# Minibinder variants against a bacterial thioesterase

Target, a bacterial thioesterase: MAFVSSFRHHVRSYELDPYGHVNNAVHMQWLEHGRSRLLQDKGFDFTNVEDRWGVRFVTASVKIDYKASLLLDDDVEVTTTVARFGRTSVTLQQQIVRRDPDGSRTLAGAGQCVIVFTDPTMTQPVPIPDGFKELYA

Starting binder: PSPMERAIAEAIAAMRARGYEFIGIEQGPPPVLTFRRPKRPEEISADDSDSESSRDRRLFVFIAGFYNNPNLTPEEKAEFFLAEFRDVLEAEDQ

The predicted pose of the binder on its target:
Amino acid sequence: MAFVSSFRHHVRSYELDPYGHVNNAVHMQWLEHGRSRLLQDKGFDFTNVEDRWGVRFVTASVKIDYKASLLLDDDVEVTTTVARFGRTSVTLQQQIVRRDPDGSRTLAGAGQCVIVFTDPTMTQPVPIPDGFKELYA
Amino acid sequence: PSPMERAIAEAIAAMRARGYEFIGIEQGPPPVLTFRRPKRPEEISADDSDSESSRDRRLFVFIAGFYNNPNLTPEEKAEFFLAEFRDVLEAEDQ
């Protein structure tokens, strides 16, 4: 069973566009936070990952589908899973789900992110270090 | 054209070959290439809204934070971008 990282968030007024919908840039920010939580759930952050394995992370791409509008005070859950490991990269699958008051769930957004591992001086991609994949097996 | 301009043109061509429209470059940090295409019929779900934006798939390709690295030559910056872009293409081709 694949590890799932998640966090909940209530939509705030400053996250809305002039028409009262969560703007596209905010979706990207929530996905980024979810990726940070994926590391934090295993006791890591940028500093100690570098200390442990001598690597840093670079976001190479984010693909996102906007599925349903989100409004003020909506209750959302953002999930992040590892979809696959490449040689120097990991592909993450992410979802933004609105939790409705009646207990139903609506998929509001779906994302896929490619993260590349680099050396600490950030000059070239490097292979995924031994032991990293096992955190999410 | 500079090494980075050639690398960007290569990335744009690769994405166009996959049905994407190049929308533009948002200046950084980091600079971001923005692409868009219509969802394929099999990509449309029952959960999709009726909005026009929900009919599109959007891809943001980051020109890595190394773009402004003073320790890299213009050639090395372009090579790093293309190396990470190959991983992006592999993910897109899954």

All structures and binding effects here are computed predictions, not measurements.

## Step 1: A64F/F66V

A64F/F66V underperforms the start by a wide margin in silico. Binder loop residue A64 originally rests against target V58, while binder F66 has no stable contact. The variant cannot be placed reliably. Phenylalanine may be too bulky beside V58, but neither change is tested alone.

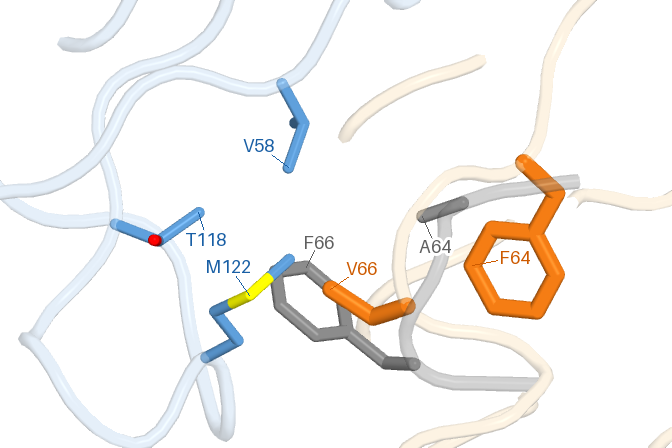
A64F/F66V near target V58, T118 and M122, with old side chains gray, new ones orange and target residues blue. Here and below, any dashes link polar atoms that lie close in one sampled model; the text follows the consensus of the predictions, so the two can differ.

## Step 2: L59F/L72S

L59F/L72S is expected to be a much weaker binder than the start. Binder L59, in strand 3, originally meets target K63, and binder loop residue L72 meets target T123. No dependable binding mode remains; added bulk, lost hydrophobic surface or both could be responsible.

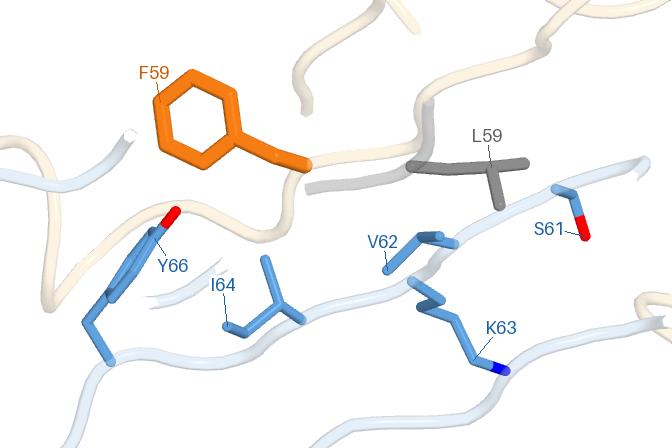
L59F beside target S61, V62, K63, I64 and Y66.

## Step 3: R58Y

R58Y greatly outperforms the start in silico and becomes the working design. In strand 3, binder R58 pairs its backbone with target I64 and lies against target Y66. The tyrosine has no steady partner, but the binder shifts, bringing its R55 to target N24 and Y66. Tyrosine's preference for strands may help, though its contacts do not explain the gain.

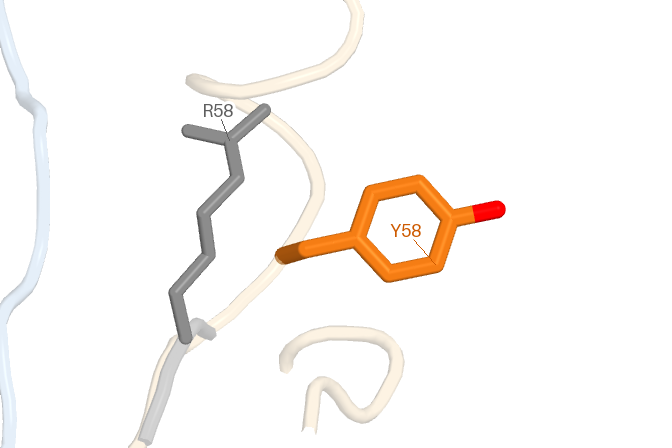
R58Y, with the old binder overlaid on the new pose.

## Step 4: E43N

E43N severely underperforms the working design in silico. Binder loop residue E43 only grazes target K67, yet the variant has no reliable placement. Losing negative charge near the lysine may matter, although so slight a contact hardly accounts for the drop.

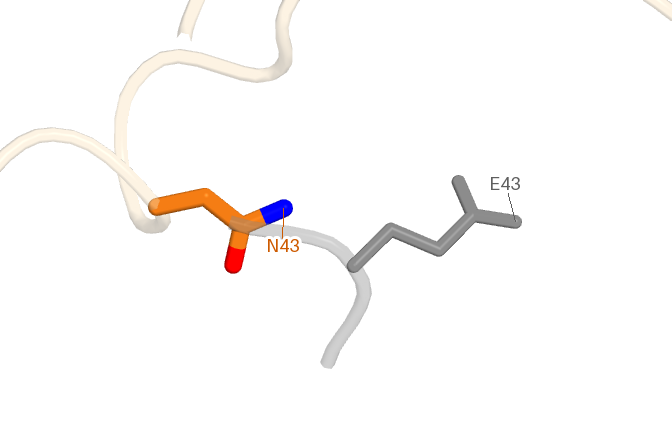
E43N, with the variant overlaid on the earlier pose.

## Step 5: D47E/F66G

D47E/F66G is expected to be a stronger binder, and both changes are kept. The longer binder E47 reaches target A68, while binder E43 gains a backbone hydrogen bond and D48 a salt bridge, both with target K67. Binder position 66, in another loop, has no lasting contact either way. A better-seated acidic loop is plausible, but the credit cannot be divided.

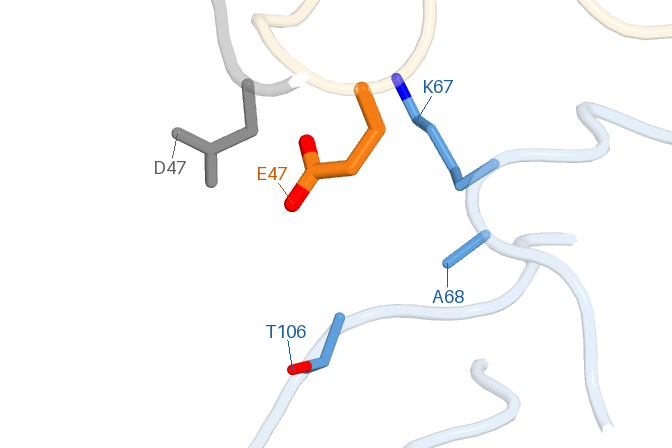
D47E near target K67, A68 and T106, with the old binder overlaid on the new pose.

## Step 6: F62P/F80Y

In silico, F62P/F80Y heavily underperforms the working design. Binder F62, at this stage modelled against target M28 and I64, pairs its backbone with target V62; proline touches only target T59. In helix 2, binder Y80 keeps target M122 through P125 but loses T118. Proline lacks an amide hydrogen and probably disrupts strand pairing, though its effect is not isolated.

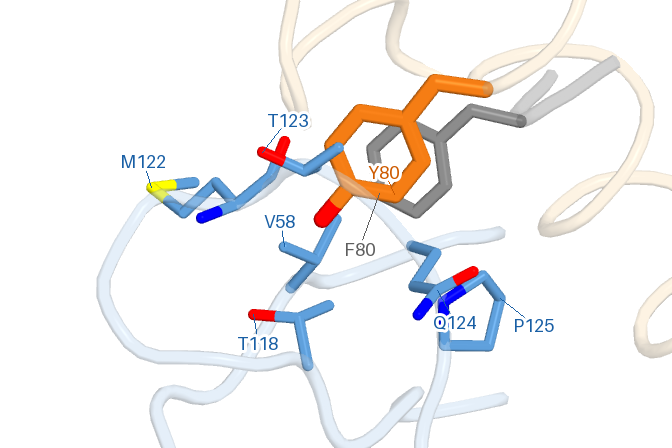
F80Y among target V58, T118 and M122 through P125.

## Step 7: D56Y

D56Y outperforms the working design in silico and is carried forward. This strand 3 position only skims the target, at Y66 and K67 before and I64 and D65 after. Elsewhere, binder E47 and S49 gain backbone hydrogen bonds with target A68 and K67, respectively, suggesting an indirect benefit through the preceding loop.

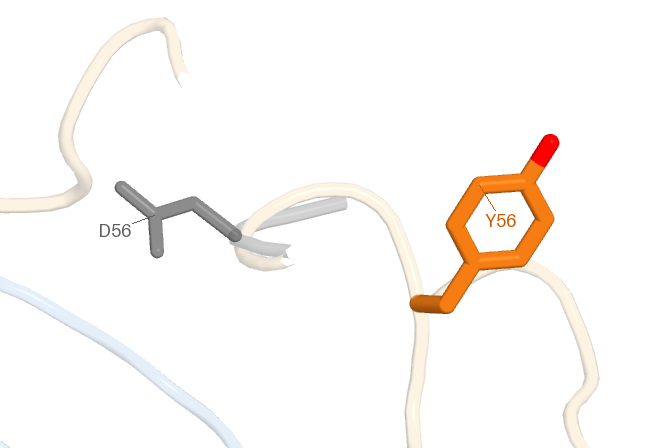
D56Y, with the old binder overlaid on the new pose.

## Step 8: F60H

F60H performs like the working design in silico and is not kept. In strand 3, histidine preserves both the contact with target M28 and the backbone pairing with target V62, so a more polar ring appears sufficient.

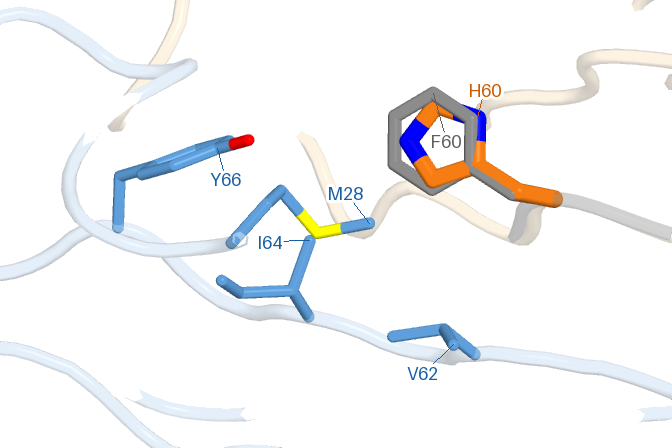
F60H beside target M28, V62, I64 and Y66.

## Step 9: Y20F

Y20F leaves predicted binding about the same and is set aside. Binder loop residue Y20 brushes target K63, whereas phenylalanine has no persistent contact. The hydroxyl seems dispensable.

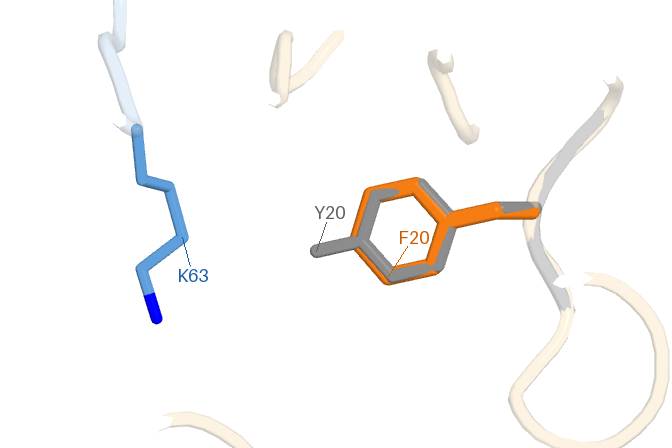
Y20F near target K63.

## Step 10: I25M/D87E

I25M/D87E is expected to bind about as well as the working design, which stays. Binder position 25, in strand 1, makes no steady target contact. In helix 2, binder E87 retains the aspartate's hydrogen bonds to target T88 and S89 and also reaches V116, without evident benefit.

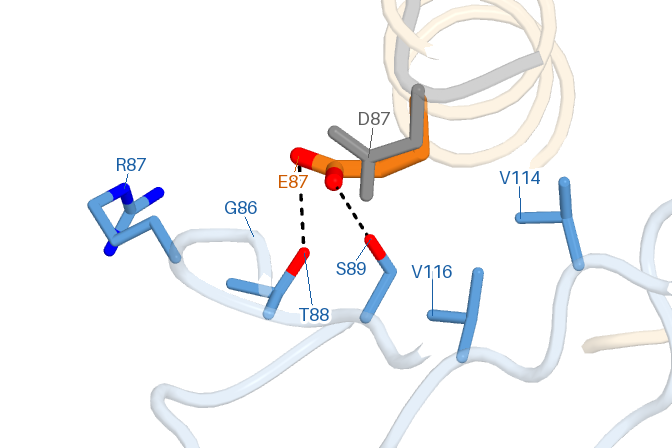
D87E near target T88, S89 and V116.

## Step 11: F62L

F62L makes little difference in silico and is dropped. Binder F62 now lies along target T59 through V62, pairing its backbone with A60. Leucine loses target V62 but keeps the rest, suggesting that a hydrophobic residue able to pair as a strand needs no ring here.

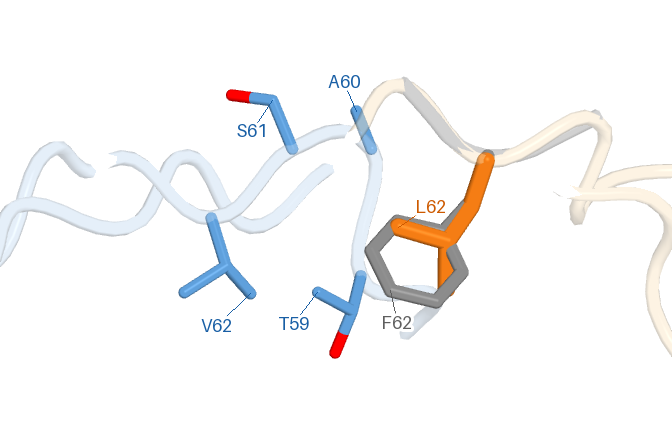
F62L along target T59 through V62.

## Step 12: E47M/L72I

With E47M/L72I, predicted binding holds level, and neither change is kept. Binder M47 still meets target T106 but loses L107 and the backbone bond to A68. Binder I72 contacts target T123 as leucine does, consistent with their similar size and hydrophobicity.

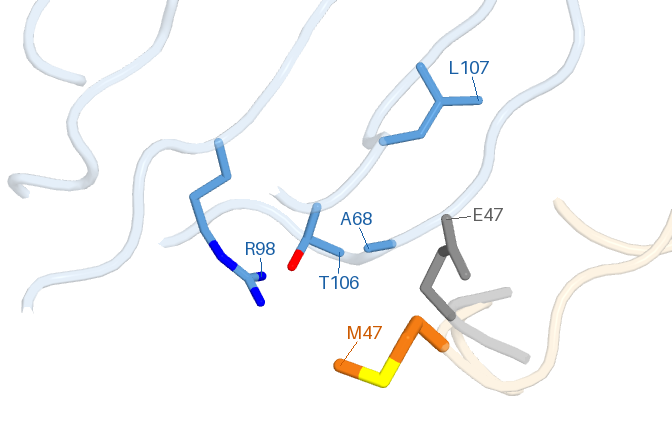
E47M near target A68, R98, T106 and L107.

## Step 13: I44T/F80V

I44T/F80V roughly matches the working design in silico and is not adopted. Binder loop position 44 remains in glancing contact with target K67. Binder F80 spans target T118 and M122 through P125, while valine reaches only T123. A new backbone bond between binder G66 and target M122 may compensate.

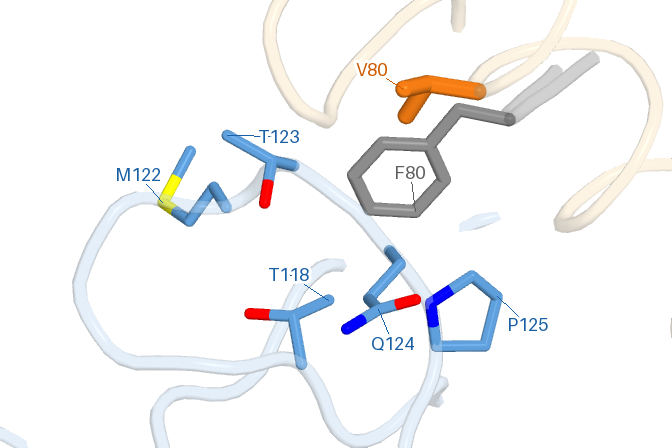
F80V facing target T118 and M122 through P125.

## Step 14: V61L/A83I

V61L/A83I is expected to be a comparable binder, so the working design stands. Binder strand position 61 stays at the fringe of target A60 and S61, and binder helix position 83 still rests on target P125. Both seem to have room for larger aliphatic side chains.

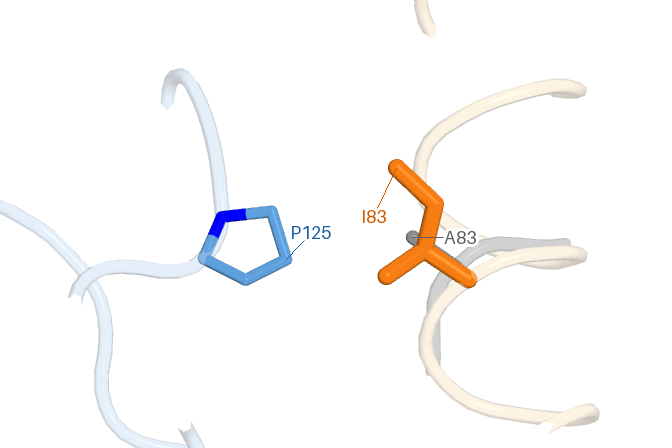
A83I against target P125.

## Step 15: K39R/A91S

K39R/A91S is about neutral in silico and is not retained. Binder loop residue R39 stays against target D65 and near the like-charged K67, but loses lysine's hydrogen bond to the target Y66 backbone. Binder helix position 91 remains peripheral, near target T91, Q112 and V114. Conserved charge and marginal contact may explain the tolerance.

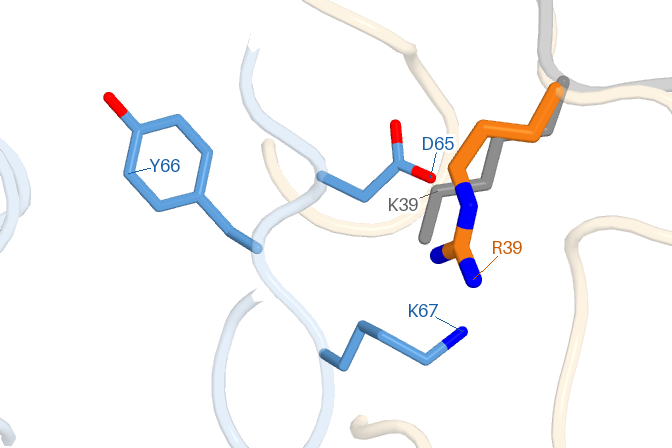
K39R beside target D65, Y66 and K67.

## Step 16: F60H/D87E

F60H/D87E performs on a par with the working design in silico and is left behind. Binder H60 keeps target M28 and V62, and binder E87 keeps its hydrogen bonds to target T88 and S89, echoing steps 8 and 10.

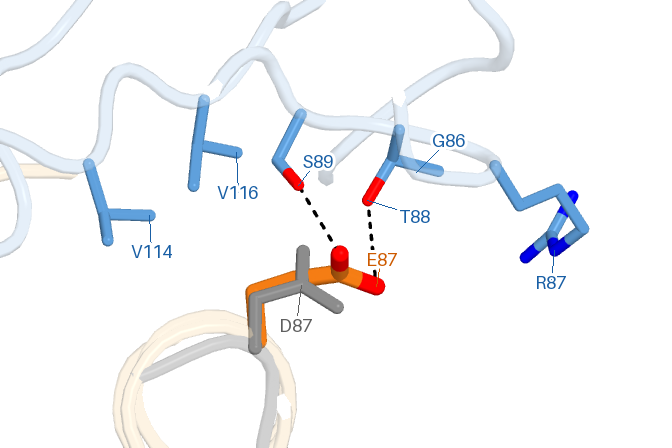
D87E beside target T88, S89, V114 and V116.

## Step 17: D48Y

D48Y is expected to be a weaker binder and is rejected. Binder D48 forms a salt bridge with target K67, whereas tyrosine finds no stable partner. Binder S45 also loses target K67, and binder E47 loses target A68 and L107, so the charge pair probably helps anchor this loop.

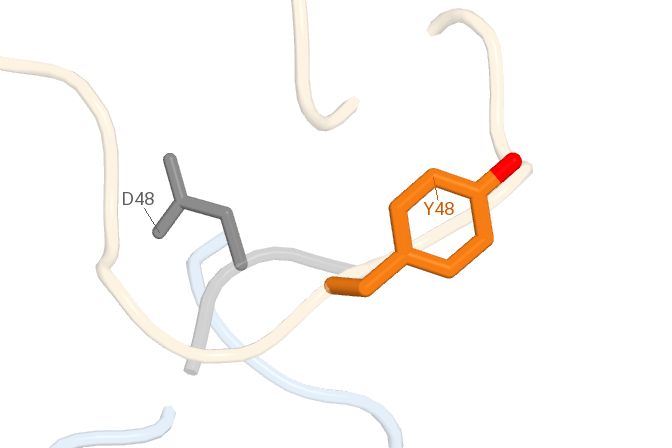
D48Y, with the old binder overlaid on the new pose.

## Step 18: S53Y

S53Y has little effect on predicted binding and is not kept. Binder loop residue S53 hydrogen-bonds to target N24 and touches target Y66. Tyrosine leans on both without that bond, perhaps an even trade.

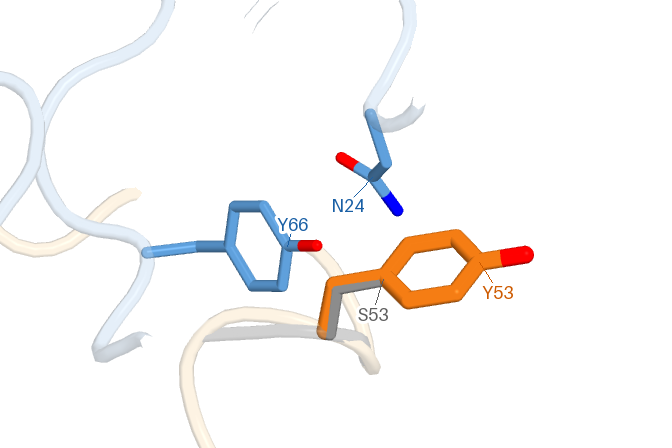
S53Y beside target N24 and Y66.

## Final design and predicted preferences

The best design carries D47E/D56Y/R58Y/F66G and far outperforms the start in silico.

Final sequence: PSPMERAIAEAIAAMRARGYEFIGIEQGPPPVLTFRRPKRPEEISAEDSDSESSRYRYLFVFIAGGYNNPNLTPEEKAEFFLAEFRDVLEAEDQ

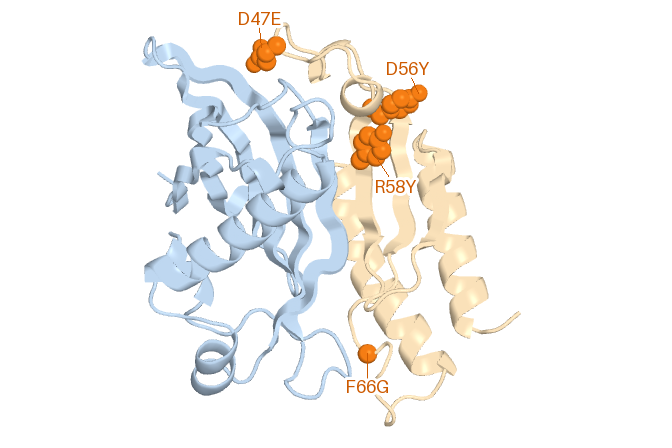
The final complex, with the target pale blue, the binder pale orange and changed side chains as orange spheres.

The predictions favor a binder strand paired with target A60, V62 and I64. In the confidently modelled final complex, binder F62, F60 and Y58 supply those backbone bonds, with Y58 also against target Y66. Tyrosine is favored over the starting residues at binder positions 56 and 58, while histidine is tolerated at 60 and leucine at 62.

Target K67 favors an acidic binder loop that retains E43 and D48. Target M122 through P125 is covered by hydrophobic binder residues 72, 80 and 83, with some freedom in size, and target T88 and S89 accept either acidic side chain at binder position 87.

The predictions disfavor E43N and D48Y. They also argue for caution with proline in the pairing strand, phenylalanine at binder positions 59 or 64, and serine at 72, although each of these appears only alongside another change.